The target was the protein component of ribonuclease P from Rhodospirillales, part of the enzyme that trims the 5′ ends of precursor tRNAs. Its site combined a partly nonpolar face of strands with helices and loops rich in arginine and lysine.

Target sequence: MPPTVPRLKRRAEFLKVARQGRKWAAPGLVLQAMSRDGEAPDMRAGFTVSRKVGNAVARNRARRRLKAAAEQILPDWGKPGRDYVLIGRQGTLTRTFPDLVGDLKTALDRVETRRKGGGKGRDARPRRNNAEA

Starting minibinder, 68 residues: QDFYDFLMSSDSKIYNLVLTFFERKFEELDEEDDDLEEWYSKLLDAFEEVIENGMTSADEIEEFIESL

This is the structural model for those sequences.
């Protein structure tokens, strides 16, 4: 089967991601990401585009570019049980497709590295209370 | 710096007020993707209006969202 990313299908699902999700703004998109509780074997994605991007034709192009980037990247870079919302912006139309894909990769890394994906992990800053260790 | 900076900002109180009132006004279950994408665009528009008009109180934001 083709690696098609399942879609968010309800308004409540979008709102929950908007309310609880981590967010990262890149030149080509804004990404919101939320981890669902429970069994959730697959990730899901939703797509929207600000009216500032342009008319209906422009917004449809932006949506197609976001969906193409997501289909290329999320199967390998997305995590099980995540809900993602990709928000189009003017850069969704103007960036090259490789740059748009790179933006999505960066955003995915950023929304996951809050405490664990980033640098060396345990290097949270020490307290300044002079604990002398 | 503009609207997208707000989406990322630490002004989560206003952000969550808009979400709450928007959800109450526009809640529909089991919408198709095309309806969802357009519906969520209205949320983005509402965020922009709140920011551009400097709305900071729950009553003001609620009244605005209800007027949509």
């Amino acid at each position: 089967m083709p690696p098609t990313v399942p879609r968010l299908k309800r308004r409540a699902e979008f709102l929950k991601v908007a309310r609880q999700g981590r967010k990262w703004a890149a030149p080509g998109l804004v990404l919101q990401a939320m981890s669902r509780d429970g069994e959730a074997p697959d990730m899901r994605a939703g797509f929207t585009v600000s009216r500032k991007v342009g008319n209906a034709v422009a917004r449809n192009r932006a949506r197609r570019r976001l969906k193409a980037a997501a289909e290329q990247i999320l199967p390998d870079w997305g995590k099980p049980g995540r809900d993602y919302v990709l928000i189009g912006r003017q850069g969704t139309l103007t960036r090259t497709f490789p740059d748009l894909v790179g933006d999505l990769k960066t955003a995915l890394d950023r929304v996951e590295t809050r405490r664990k994906g980033g640098g060396k992990g345990r290097d949270a800053r020490p307290r300044r209370n002079n604990a002398e260790a | 710096q503009d609207f997208y900076d707000f989406l990322m900002s630490s002004d989560s109180k206003i952000y969550n007020l808009v979400l709450t009132f928007f959800e109450r006004k526009f809640e529909e279950l089991d919408e198709e993707d095309d309806d969802l994408e357009e519906w969520y665009s209205k949320l983005l528009d509402a965020f922009e209006e709140v920011i551009e008009n400097g709305m900071t109180s729950a009553d003001e934001i609620e009244e605005f969202i209800e007027s949509l």

No binding was measured; every structure and outcome here was predicted. Each design made substitutions in the working design, the best binder up to that point.

## Design 1: positions 28 and 36

Histidine in place of Glu28, with tyrosine in place of Leu36, made no appreciable difference to predicted complex formation. Loop position 28 lost its salt bridge to target Arg11. In helix 3, Tyr36 kept leucine's contacts with target Lys9, Arg10, Arg11 and Phe14 and added a hydrogen bond to the Lys9 backbone. These effects may have cancelled, or both been small. Neither substitution was kept.

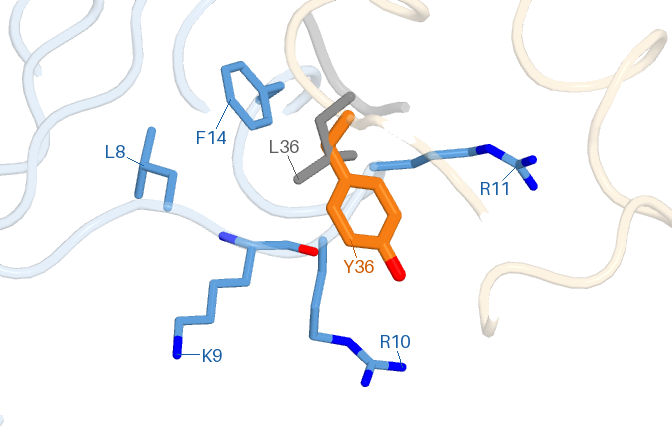
Tyrosine (orange) in place of Leu36 (gray), with target Lys9, Arg10, Arg11 and Phe14 in blue. Each close-up shows one of several predicted models, with close polar atoms joined by dashes; the discussion ignores those that don't recur across predictions.

## Design 2: positions 33 and 40

For histidine in place of Asp33 and glutamine in place of Tyr40, the prediction was reduced binding. His33 reached target Arg11 from the loop, but Gln40 in helix 3 lost tyrosine's contacts with target Ala18 and Val85 and its hydrogen bond to Gln32. Losing a ring that filled this largely nonpolar patch probably outweighed the new contact.

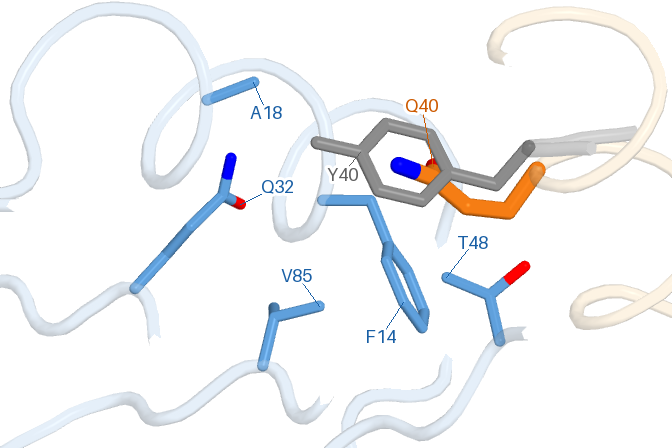
Glutamine in place of Tyr40, with target Phe14, Ala18, Gln32, Thr48 and Val85.

## Design 3: positions 26 and 37

With leucine in place of Phe26 and alanine in place of Glu37, the binder ranked far below the working design for predicted binding. No reliable pose emerged. Phe26 had only grazed target Arg11, whereas Glu37 had paired with target Arg63 and Lys67 and rested against Phe47, making its removal the likelier cause.

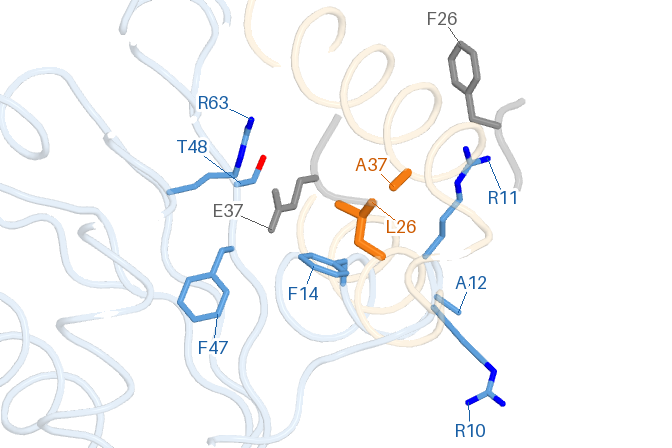
Alanine in place of Glu37 and leucine in place of Phe26, overlaid on the earlier pose, with target Arg11, Phe47 and Arg63.

## Design 4: position 29

According to the prediction, glutamate in place of Leu29 made the binder better at holding the target. The loop leucine had no lasting partner, while glutamate's negative charge allowed a salt bridge with target Arg11. Glu29 entered the working design.

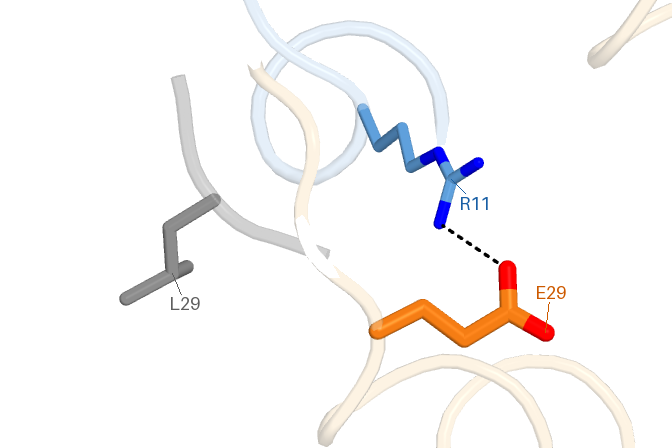
Glutamate in place of Leu29 beside target Arg11, with the old binder overlaid on the new pose.

## Design 5: positions 3, 6 and 26

Tyrosine in place of both Phe3 and Phe26, with leucine in place of Phe6, amounted to a gain in computed binding. Positions 3 and 6 in helix 1 made no consistent target contact before or after, and position 26 still only brushed target Arg11. The contacts did not explain the gain. All three were carried forward.

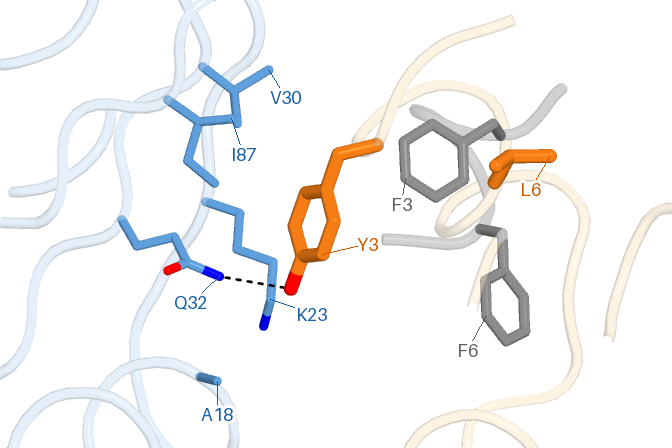
Tyrosine in place of Phe3 and leucine in place of Phe6, with target Lys23, Val30 and Ile87 and the old binder overlaid on the new pose.

## Design 6: positions 36 and 38

Tyrosine in place of Leu36, with lysine in place of Glu38, appeared unfavorable to modelled binding. Tyr36 again bonded to the target's Lys9 backbone, but position 38 lost its salt bridge to target Arg59, and binder Glu37 lost its bridge to target Lys67. A positive charge beside this basic patch was the probable liability.

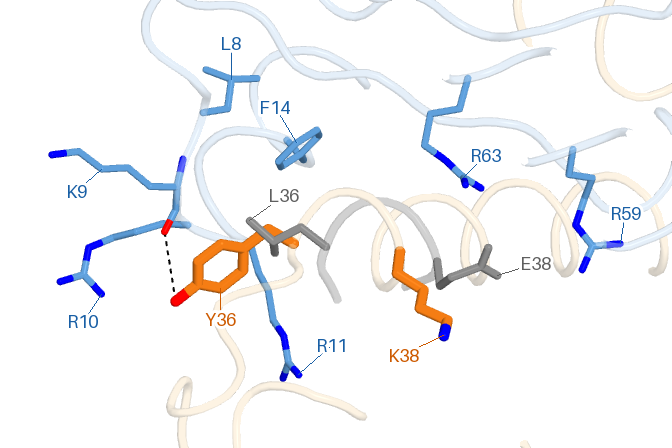
Tyrosine in place of Leu36 and lysine in place of Glu38, with target Lys9, Phe14, Arg59 and Arg63.

## Design 7: positions 37 and 39

Leucine in place of Glu37 and lysine in place of Trp39 brought a large loss in predicted complex formation. The binder could not be placed with confidence. Leucine could not reproduce Glu37's salt bridges to target Arg7, Arg63 and Lys67, and lysine was presumably ill suited where tryptophan had lain against target Arg11 and Leu15. Either could have been responsible.

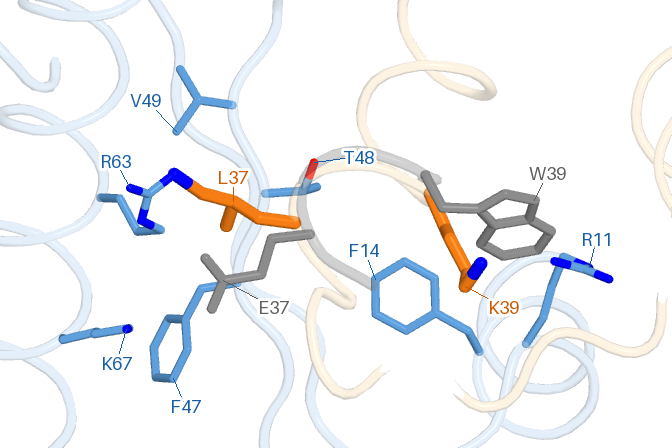
Leucine in place of Glu37 and lysine in place of Trp39, with target Arg11, Phe47, Arg63 and Lys67.

## Design 8: position 3

For leucine in place of Tyr3, the prediction was essentially unchanged binding. Leu3 just reached target Ser50, while contacts elsewhere came and went, suggesting a tolerant position. Tyr3 stayed.

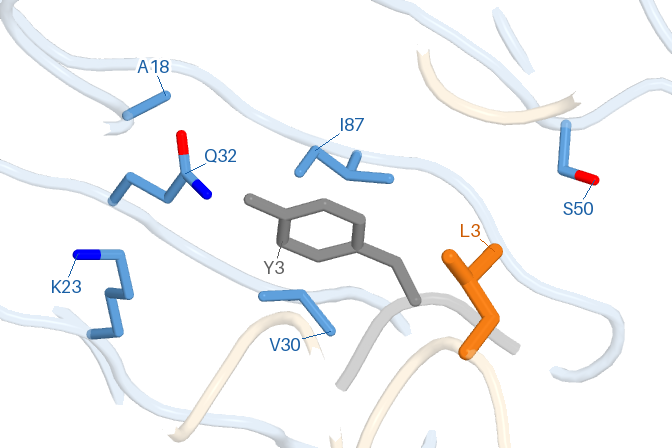
Leucine in place of Tyr3, with target Val30, Ser50 and Ile87.

## Design 9: position 16

With tryptophan in place of Asn16, the binder ranked about level with the working design for predicted binding. The ring on helix 2 lay against target Arg19, which asparagine had only skimmed, but binder Tyr40 lost touch with target Ala18. The added bulk was not kept.

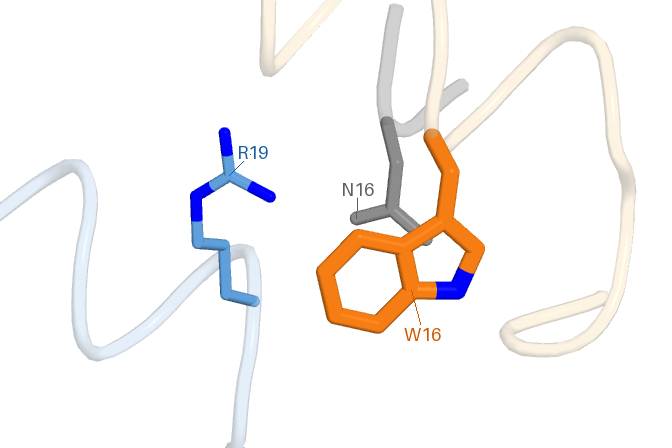
Tryptophan in place of Asn16, with target Arg19.

## Design 10: positions 29 and 41

Valine in place of Glu29 and phenylalanine in place of Ser41 were predicted to make the binder worse at holding the target. Phe41 in helix 3 gained contacts with target Ser50, Arg51 and Arg59, and binder Glu49 and Glu52 paired with Arg51. However, salt bridges from positions 29 and 38 to target Arg11 and Arg59 disappeared, which may have cost more.

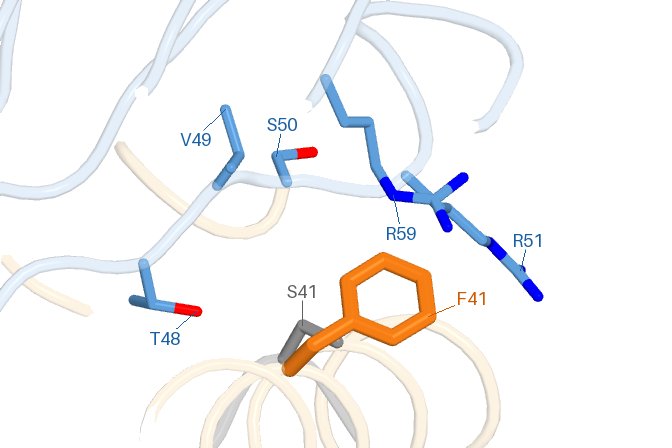
Phenylalanine in place of Ser41, with target Ser50, Arg51 and Arg59.

## Design 11: position 29

Isoleucine in place of Glu29 was a loss for computed binding. The nonpolar side chain gave up the salt bridge to target Arg11 and found no stable alternative. This single substitution supported the inference that negative charge mattered here.

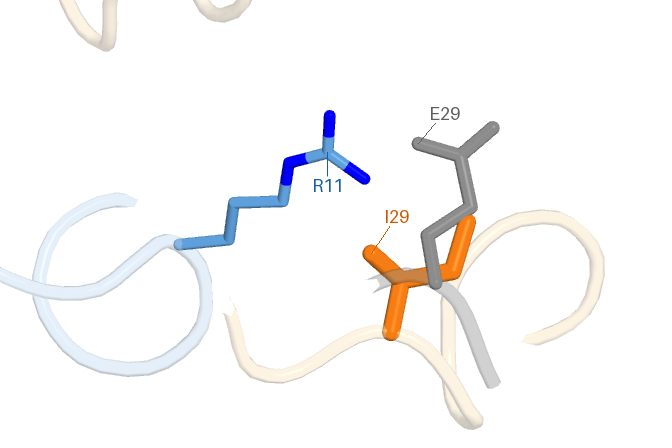
Isoleucine in place of Glu29 beside target Arg11, with the old binder overlaid on the new pose.

## Design 12: position 4

Tryptophan in place of Tyr4 seemed inconsequential for modelled binding. This helix 1 position remained against target Val30 and exchanged target Ala25 for Ile87, apparently an even trade of nonpolar contacts. Tyr4 stayed.

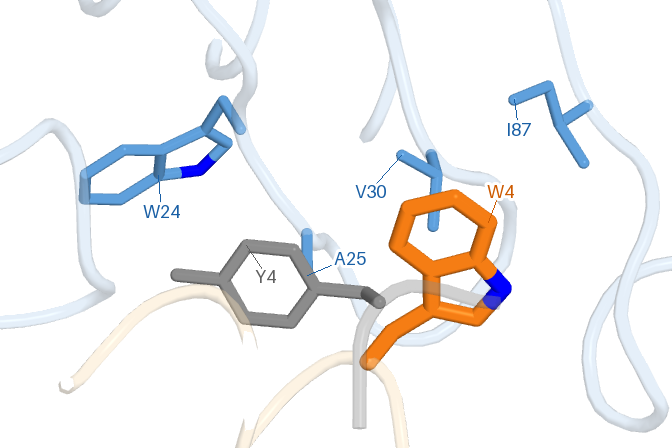
Tryptophan in place of Tyr4, with target Ala25, Val30 and Ile87.

## Design 13: positions 19 and 23

Phenylalanine in place of Leu19 and aspartate in place of Glu23 caused a large drop in predicted complex formation. In helix 2, Phe19 kept leucine's contacts with target Ala18 and Arg19, but Asp23 lost the salt bridge to that arginine. Aspartate was probably too short, although phenylalanine's bulk may also have contributed.

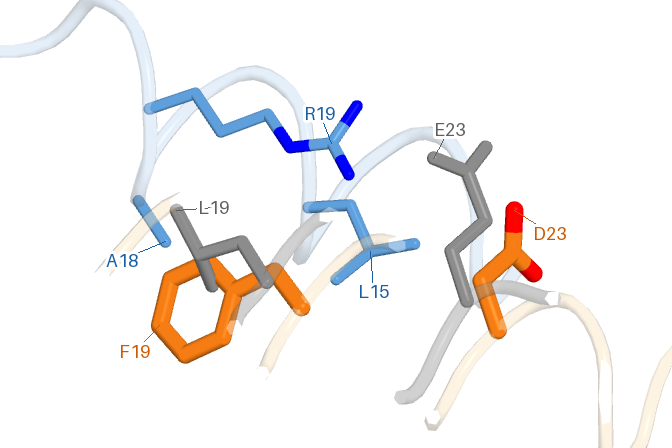
Phenylalanine in place of Leu19 and aspartate in place of Glu23, with target Leu15, Ala18 and Arg19.

## Design 14: positions 26, 36 and 38

For phenylalanine in place of Tyr26, tyrosine in place of Leu36 and lysine in place of Glu38, the prediction was weaker binding. Position 26 remained marginal, Tyr36 lacked leucine's contacts with target Arg10 and Arg11, and Lys38 forfeited the bridge to target Arg59. The charge reversal was again suspect, though never tested alone.

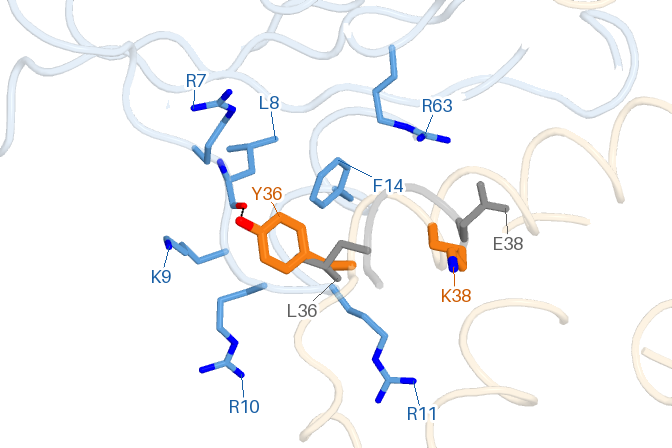
Tyrosine in place of Leu36 and lysine in place of Glu38, with target Lys9, Arg11, Phe14 and Arg63.

## Design 15: positions 36 and 41

With tyrosine in place of Leu36 and alanine in place of Ser41, the binder ranked above the working design for predicted binding. Tyr36 added its hydrogen bond to the target's Lys9 backbone, while Ala41 kept a bond from its own backbone to target Thr48. Alanine may have steadied helix 3, but its contribution was not isolated. Both were carried forward.

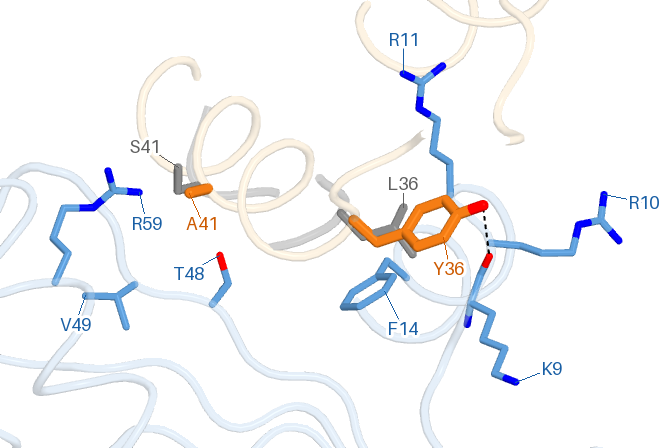
Tyrosine in place of Leu36 and alanine in place of Ser41, with target Lys9, Phe14 and Thr48.

## Design 16: positions 36 and 51

According to the prediction, leucine in place of Tyr36 and valine in place of Ile51 improved the binder's hold. Leu36 gave up the hydrogen bond to target Lys9 but kept the packing, and position 51 still had no regular target partner. Binder Glu31 gained a salt bridge to target Arg10, which may have helped; the substituted residues' own contacts offered no explanation. Both were kept.

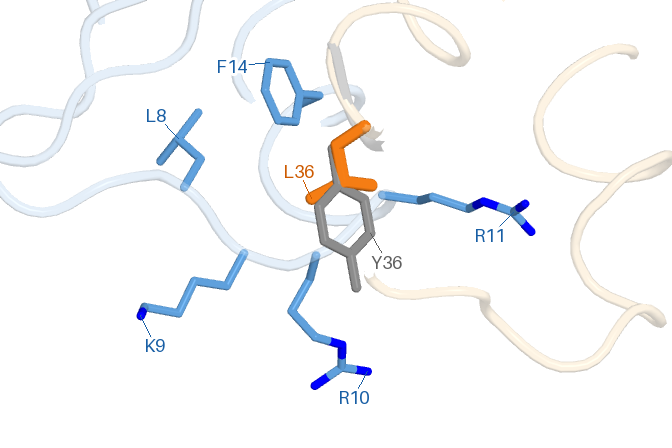
Leucine in place of Tyr36, with target Lys9, Arg10, Arg11 and Phe14.

## The best design overall

Design 16 ranked far above the start for predicted binding, with a confidently modelled interface. It differed from the start by carrying Tyr3, Leu6, Tyr26, Glu29, Ala41 and Val51.

Final sequence: QDYYDLLMSSDSKIYNLVLTFFERKYEEEDEEDDDLEEWYAKLLDAFEEVVENGMTSADEIEEFIESL

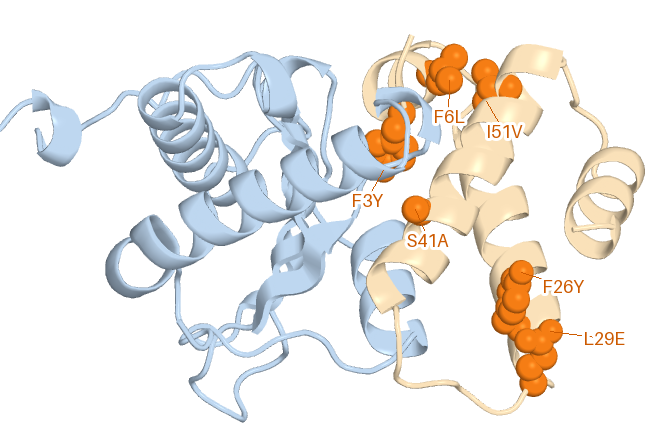
The final complex, with the target pale blue, the binder pale orange and side chains differing from the start as orange spheres.

## What the predictions favored

The predictions favored acidic side chains long enough to reach the target's positive charges: binder Glu37 for target Arg7, Arg63 and Lys67, Glu38 for Arg59, and Glu23 for Arg19. Glutamate also beat nonpolar residues at loop position 29, although in the final model it was binder Glu31 that engaged target Arg10 and Arg11.

Nonpolar packing came from binder Tyr40 against target Phe14, Ala18 and Val85, Trp39 against Arg11 and Leu15, and Leu19 against Ala18. Binder position 36 accepted leucine or tyrosine, and a small residue sufficed at 41. Larger rings at 4 and 16 added no clear benefit.

The predictions argued against removing the acid at 37, shortening it at 23, placing lysine at 38 or 39, or losing the ring at 40, though each of these warnings came from substitutions tested in combination.